Biochemist: The target is an S-protein homolog from Eucalyptus grandis.

Target sequence: MVDEPVVSVVSALPKGSQAMQIRCKRDGSTAAVIDQALSAGQGCSWAATEKALYRCEAVWARKFAAWEAFQPSRDAGQARVLWRVTEEGFFLRVNGTGWVRKAVWETE

Starting minibinder sequence: DPAREEAARASAAALREFGIEASDLYVLNVERDASGRPTVYQFRYDDADGRPWFARIEIDADGRITLKRRRIR

The predicted pose of the binder on its target:
């Protein structure tokens, strides 16, 4: 059992495009655990409380998204939870070998 | 952060011009013109029913405001 799962988000958006603005917080909290810009290739991470839900909100150009970046029912027991953000959406690393898209960008 | 607080106040004021009351308003991005004057706010807020939205406010040179918004799924 891992005391503090590490949740990571890496931008795989096109090189040279606008930075993605990302904010993540624990559900029910007013304070963000992440609030920053991510340029292509950059990442951010935080140590999650294993039984708490964390949601992220992001904007990139005229697109926006929100997704559950750490969900206890899905992610409990994982030492690392890794997200890759592309133009096609928000991909969660699974089984160490693959990616599953869990969220998509929406246009304004 | 004073700049973020100013952006939040301006975004809330802009929403009120459209008759929208908001809570938990948080500015995710600000764009500025060459003189440093804000021209775009992108933010999230909760409506009166507690439903979350993303919004974009564009401000022209005359101070006129265009609003686009969508619910967060």
């Amino acid at each position: 059992m891992v005391d503090e799962p590490v949740v990571s988000v890496v931008s795989a958006l096109p090189k040279g495009s606008q930075a993605m603005q990302i904010r993540c917080k624990r559900d029910g909290s007013t304070a963000a655990v992440i609030d920053q810009a991510l340029s292509a290739g950059q990442g951010c991470s935080w140590a999650a409380t294993e039984k708490a839900l964390y949601r992220c909100e992001a904007v990139w150009a005229r697109k926006f998204a929100a997704w559950e970046a750490f969900q206890p029912s899905r992610d409990a027991g994982q030492a690392r939870v890794l997200w890759r953000v592309t133009e096609e959406g928000f991909f969660l690393r699974v089984n160490g070998t693959g990616w599953v898209r869990k969220a998509v960008w929406e246009t304004e | 952060d004073p700049a973020r607080e100013e952006a939040a106040r301006a975004s809330a004021a802009a929403l009120r011009e459209f008759g929208i009351e908001a809570s938990d308003l948080y500015v995710l991005n600000v764009e500025r013109d060459a003189s440093g004057r804000p021209t775009v706010y992108q933010f999230r807020y909760d409506d009166a029913d507690g439903r979350p939205w993303f919004a974009r406010i564009e401000i022209d040179a005359d101070g006129r405001i265009t609003l686009k918004r969508r619910r967060i799924r």

Structural biologist: Every structure and binding outcome here is a computed prediction, not a measurement.

Biochemist: The first trial mutates the binder with E58L, R71K and R73Q. Should it bind worse than the starting design, our template?

Structural biologist: Yes, it is predicted to bind worse. Leucine at 58, on strand 3, gives up the glutamate's salt bridge to target R62, although binder E31 picks one up. Positions 71 and 73 only graze target E106 either way. The lost charge at 58 may matter, but the three mutations can't be separated.

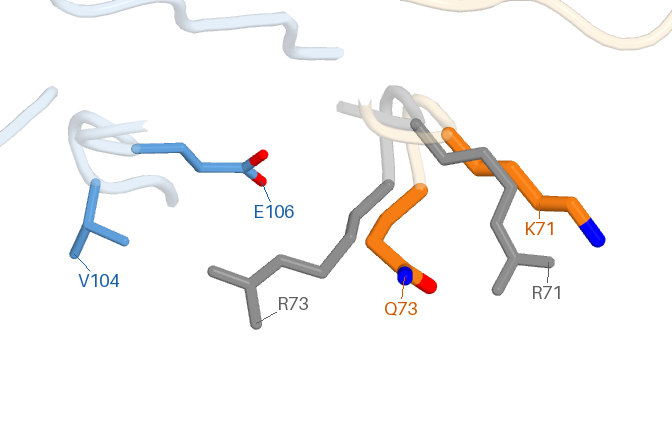
R71K and R73Q near target V104 and E106, with old side chains gray, new ones orange and target residues blue. The close-ups each come from a single predicted structure, whose polar contacts are dashed; only those that persist from model to model count as bonds in the text.

Biochemist: Suppose K68R and R70E are present. Does the binder become poorer?

Structural biologist: Yes, far poorer in the prediction, with no reliable placement on the target. Both sit on strand 4. Binder K68 lies near target R62, and R68 keeps its charge. Binder R70 rests against target F64 and hydrogen-bonds to the backbone of T107. A glutamate there would face the target's acidic tail, so I suspect repulsion.

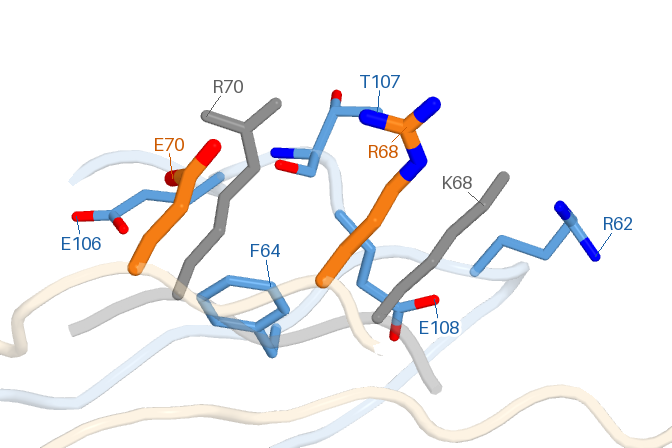
K68R and R70E with target R62, F64 and E106 to E108.

Biochemist: A quick check on A10V with Q42W: gain, loss or wash?

Structural biologist: A predicted loss. Position 10, in the helix, stays off the target. On strand 2, Q42 touches target V59 and hydrogen-bonds to the A61 backbone, whereas tryptophan leans on target R62. Binder R56 and E58 lose their salt bridges while E31 and R70 gain others, so the bulky ring may disturb its neighbours.

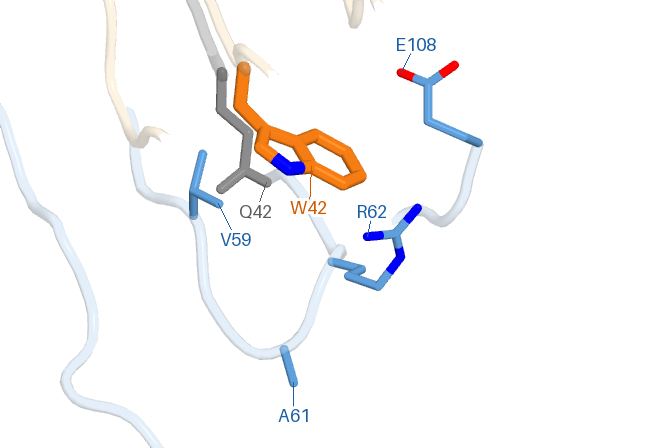
Q42W with target V59, A61, R62 and E108.

Biochemist: Is the L28A, R73L version a better binder than the template?

Structural biologist: No, it is predicted to be much poorer, and no trustworthy complex emerges. L28, on strand 1, sits against target R23 and V59, while binder R73 is peripheral. Alanine probably leaves that patch uncovered.

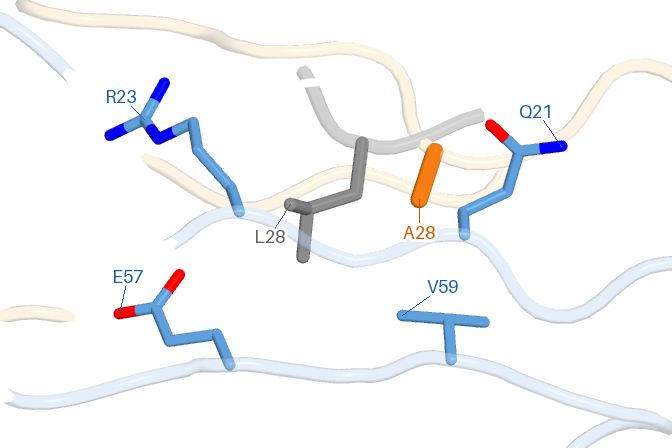
L28A with target Q21, R23, E57 and V59.

Biochemist: How does R44Y with F54V stack up against the template?

Structural biologist: Far behind in the model, with no dependable binding arrangement. R44, on strand 2, forms a salt bridge with target E57. F54, on strand 3, covers target E57, F64, A65 and A66. Tyrosine lacks the charge and valine lacks the reach, and either could be responsible.

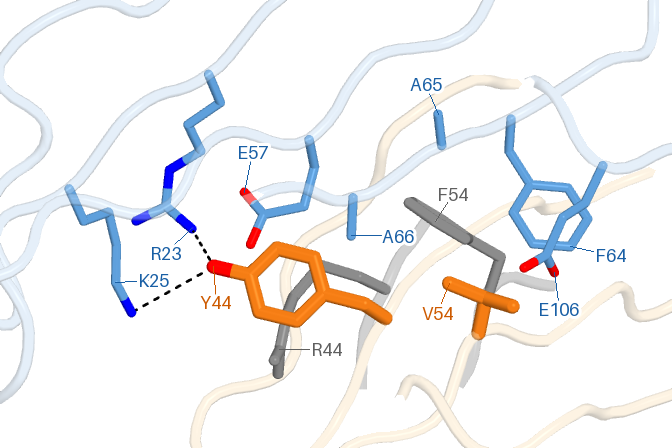
R44Y and F54V with target R23, E57 and F64 to A66.

Biochemist: Should R4L with F54Y bind worse than the template?

Structural biologist: Yes, far worse by prediction, and the docking is again uncertain. Leucine can't replace the salt bridge from R4, in the helix, to target D35. Tyrosine keeps the ring at 54, but its hydroxyl may be hard to accommodate in a snug, largely nonpolar site.

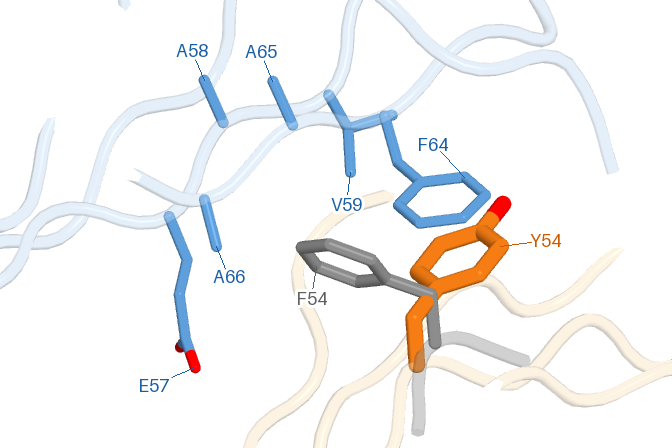
F54Y with target E57, V59 and F64 to A66.

Biochemist: Suppose we have A13E, Y26H and L28F. Is the binder poorer?

Structural biologist: No, it is predicted to be far better, and it becomes the template. F28 keeps leucine's contacts with target R23 and V59 and extends to Q21 and E57. Nearby, H26 still touches target R23 but drops tyrosine's hydrogen bond to D35. Helix position 13 stays clear. Binder D24 and R70 also gain salt bridges, to target R23 and E106 respectively. The broader ring at 28 is an attractive explanation, though it isn't tested alone.

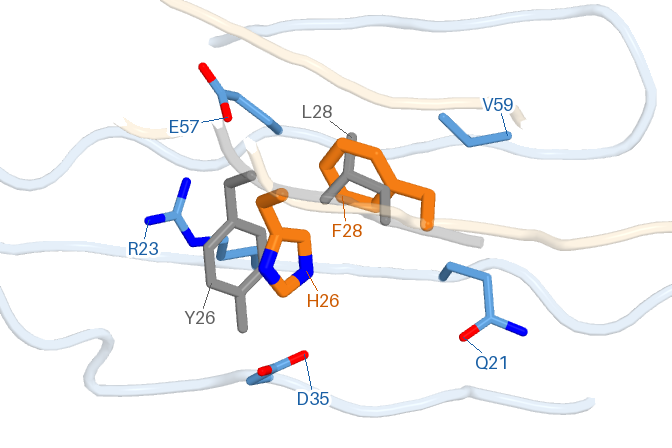
Y26H and L28F with target Q21, R23, D35, E57 and V59.

Biochemist: F28K with Q42M: gain, loss or wash?

Structural biologist: A large predicted loss, without a credible complex. Lysine replaces the ring with a flexible chain and would put positive charge beside target R23. Methionine can't reproduce Q42's hydrogen bonds, which in this template go to target E108 and the A61 backbone.

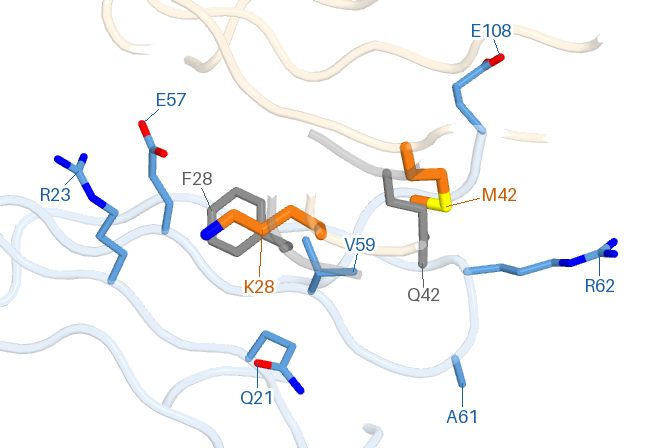
F28K and Q42M with target Q21, R23, E57, V59, A61 and E108.

Biochemist: Is R4Y with R70H an improvement on the template?

Structural biologist: No, its predicted binding is poorer. Y4 loses the link to target D35. H70 touches target F64 and E108, but lacks arginine's salt bridge to E106 and hydrogen bond to the T107 backbone. Both mutations remove positive charge facing an acid, which plausibly explains the decline.

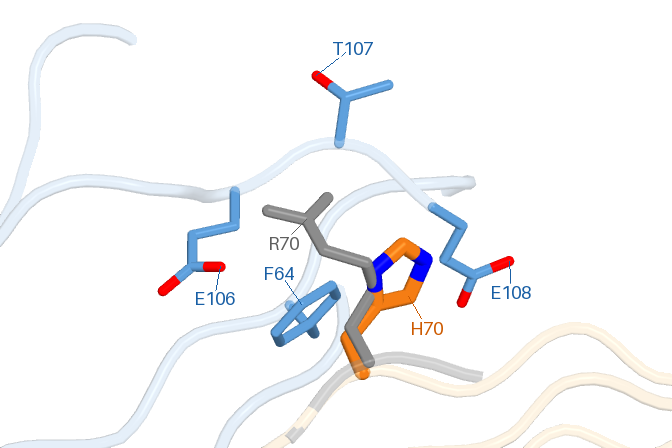
R70H with target F64 and E106 to E108.

Biochemist: How does H26Y with P52A compare?

Structural biologist: It falls behind in the prediction. Tyrosine recovers its hydrogen bond to target D35, but binder F28 loses contact with target R23. Position 52, on strand 3, has no lasting target contact either way. The two rings may compete for R23, or losing the proline may affect the binder's fold.

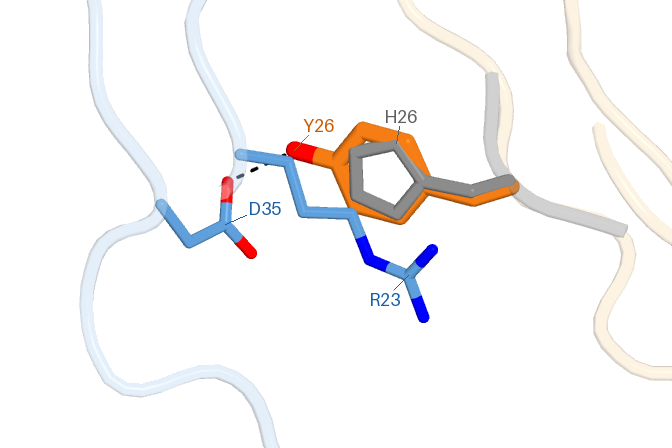
H26Y with target R23 and D35.

Biochemist: Should A12R with R56N bind worse than the template?

Structural biologist: No, it is expected to bind better, and both mutations carry forward. Helix position 12 stays off the target. R56, on strand 3, forms a salt bridge with target E108 but also presses against the like-charged R62. Asparagine hydrogen-bonds to E108 instead, and binder E31 gains a salt bridge to target R62. Less positive charge around R62 may be the benefit.

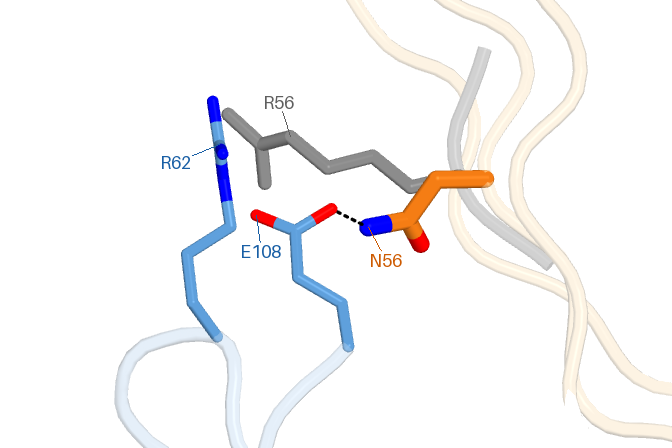
R56N with target R62 and E108.

Biochemist: Suppose Q42S and F43L are added. Does binding suffer?

Structural biologist: No, predicted binding improves, and this becomes the template. Position 42 only skims target V59 and R62, before and after, and 43 makes no sustained target contact. Binder N56 gains a hydrogen bond to the backbone of target R62. Perhaps the smaller side chains let the strands settle, but any effect looks indirect.

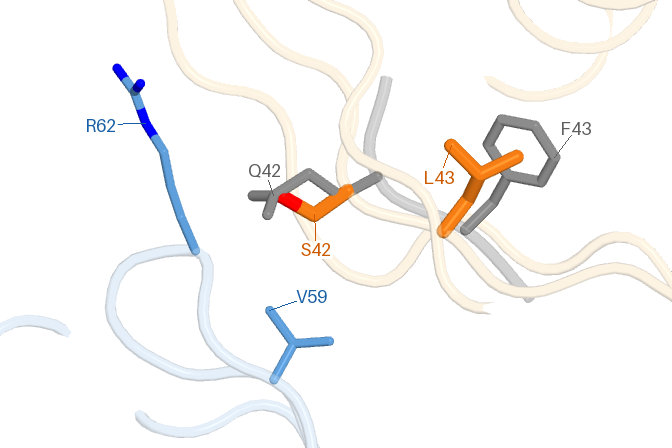
Q42S and F43L near target V59 and R62.

Biochemist: R69E with R73E: gain, loss or wash?

Structural biologist: A large loss in the model. In this template the binder's terminal R73 lies against target R55 and forms a salt bridge with target E68, and glutamate does neither. Position 69 loses its faint contact with target E108. Two charge reversals near these acids are probably unfavorable.

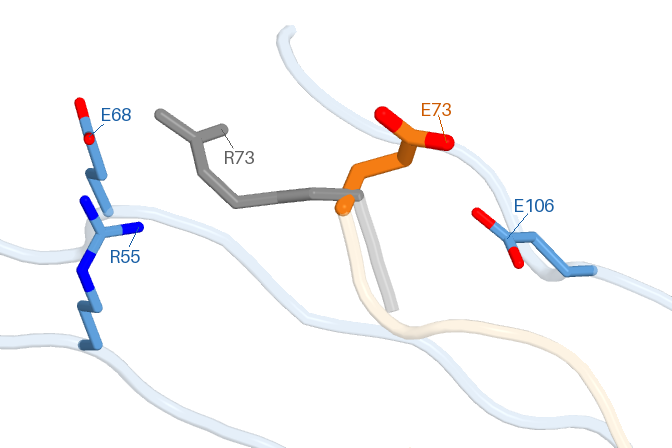
R73E with target R55, E68 and E106.

Biochemist: Is the K68E, R70Q version the better binder?

Structural biologist: No, it is predicted to be far poorer. Binder K68 rests against target E108, which a glutamate hardly reaches and would be expected to repel. Q70 touches target F64 and E106, but the salt bridge to E106 and hydrogen bond to T107 disappear. This strand seems to need positive charge.

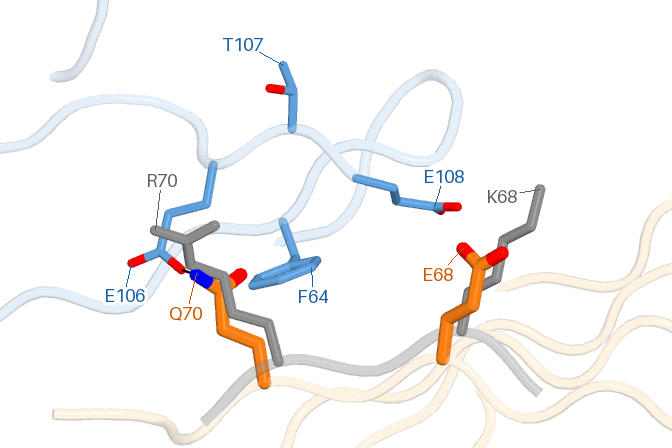
K68E and R70Q with target F64 and E106 to E108.

Biochemist: Where does the combination of D24Q, F28Y and R73Q stand?

Structural biologist: Behind the template, by prediction. Y28 keeps most of the ring's contacts and hydrogen-bonds to target E57. However, loop residue 24 loses its salt bridges to target R23 and K25, position 73 loses its bridge to target E68, and binder N56 lets go of target E108. Those losses could mask any benefit from tyrosine.

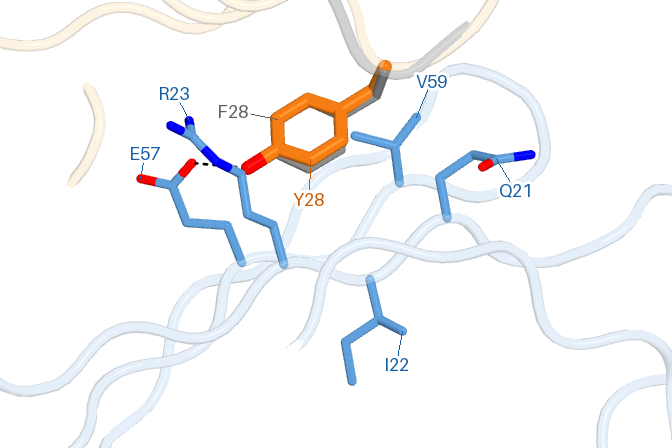
F28Y with target Q21, R23, E57 and V59.

Biochemist: Should E58Q, R69Q and R70D together bind worse?

Structural biologist: Yes, much worse in the model, and the binder docks differently. Position 58 loses its salt bridge to target R62, and 69 makes no lasting contact. Aspartate at 70 abandons the target's acidic tail and pairs with target R23, close to the like-charged D35. The original orientation apparently depends on the charges removed.

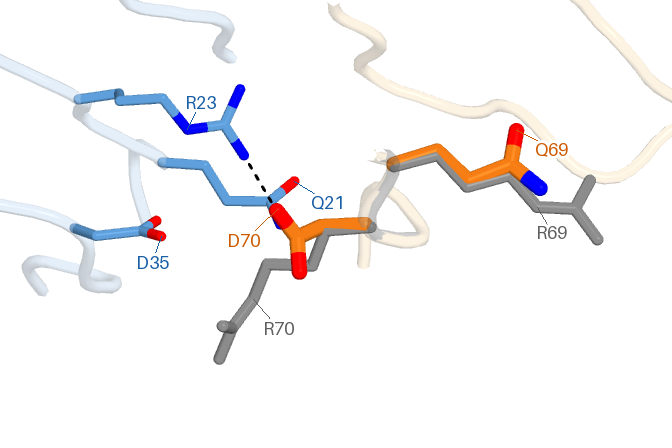
R69Q and R70D near target Q21, R23 and D35, with the old binder overlaid on the new pose.

Biochemist: Suppose R4T, F54L and R70G are present. Is the binder poorer?

Structural biologist: Yes, far poorer in predicted binding. T4 loses the salt bridge to target D35, and G70 loses all of arginine's contacts. L54 still meets target E57, F64 and A65, so the contacts point more toward the missing arginines, without clearing leucine.

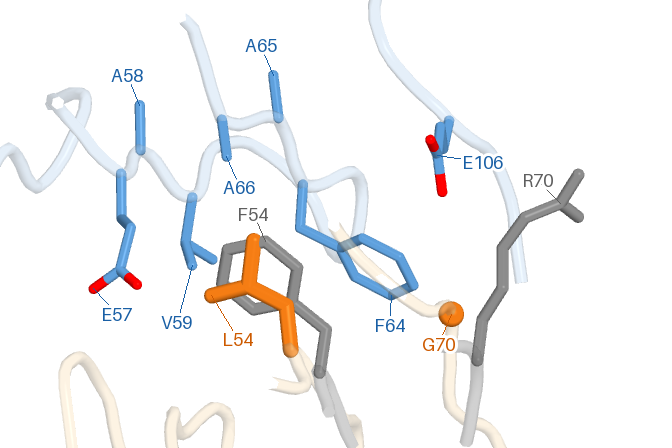
F54L and R70G with target E57, F64 to A66 and E106.

Biochemist: R69H with I72A: gain, loss or wash?

Structural biologist: A predicted loss. R69 only brushes target E108, and histidine doesn't hold that contact. I72, in the terminal loop, lightly touches target R55, E57 and A66, whereas alanine just grazes E106. Such faint contacts explain little, though binder R70 also slips off target F64, suggesting that its neighbours help position it.

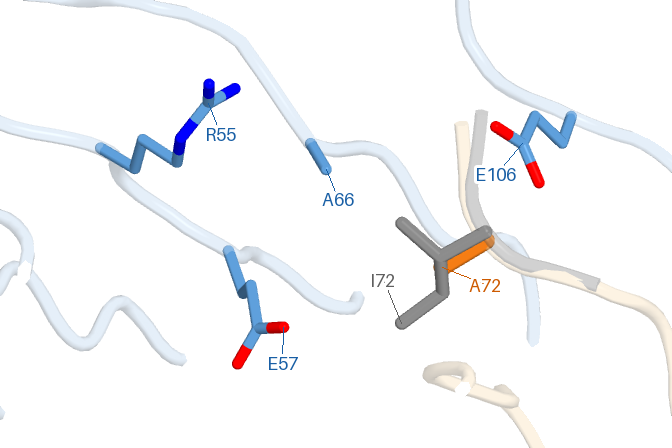
I72A with target R55, E57, A66 and E106.

Biochemist: Which design comes out best overall?

Structural biologist: The template carrying A12R, A13E, Y26H, L28F, Q42S, F43L and R56N. It is predicted to bind far better than the starting design, with a confidently modelled interface.

Its sequence is: DPAREEAARASREALREFGIEASDLHVFNVERDASGRPTVYSLRYDDADGRPWFANIEIDADGRITLKRRRIR

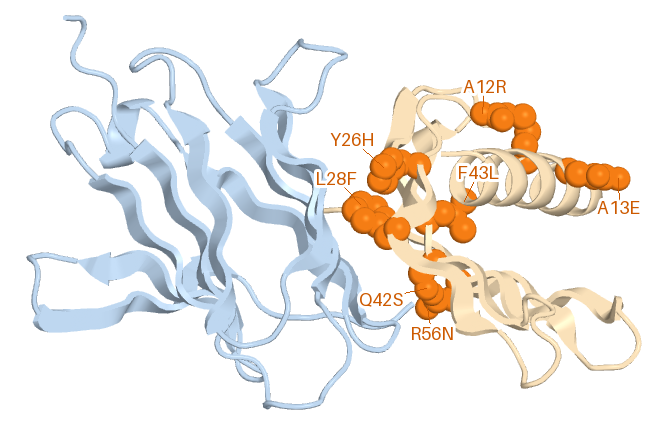
The whole final complex, with the target pale blue, the binder pale orange and side chains that differ from the start as orange spheres.

Biochemist: So what does this target want from a binder?

Structural biologist: The predictions favor aromatic rings on its strands, surrounded by complementary charges. Binder F28 covers target Q21, R23, E57 and V59, with H26 alongside on R23, and binder F54 covers target E57, F64 and A65.

Positive side chains suit the target's acids: binder R4 meets D35, R44 meets E57, R73 meets E68, and K68 and R70 meet the tail from E106 to E108. Negative side chains suit its bases: binder D24 meets R23 and K25, while E31 and E58 meet R62. Near target R62, the favored design also has small, neutral polar residues at binder positions 42 and 56.

The predictions argue against alanine or lysine at binder position 28, replacing F54, a bulky residue at 42, and acids along the binder's C-terminal stretch. Every variant lacking R70 or R4 also fares worse. Since mutations always come in groups, these preferences for individual positions remain inferences.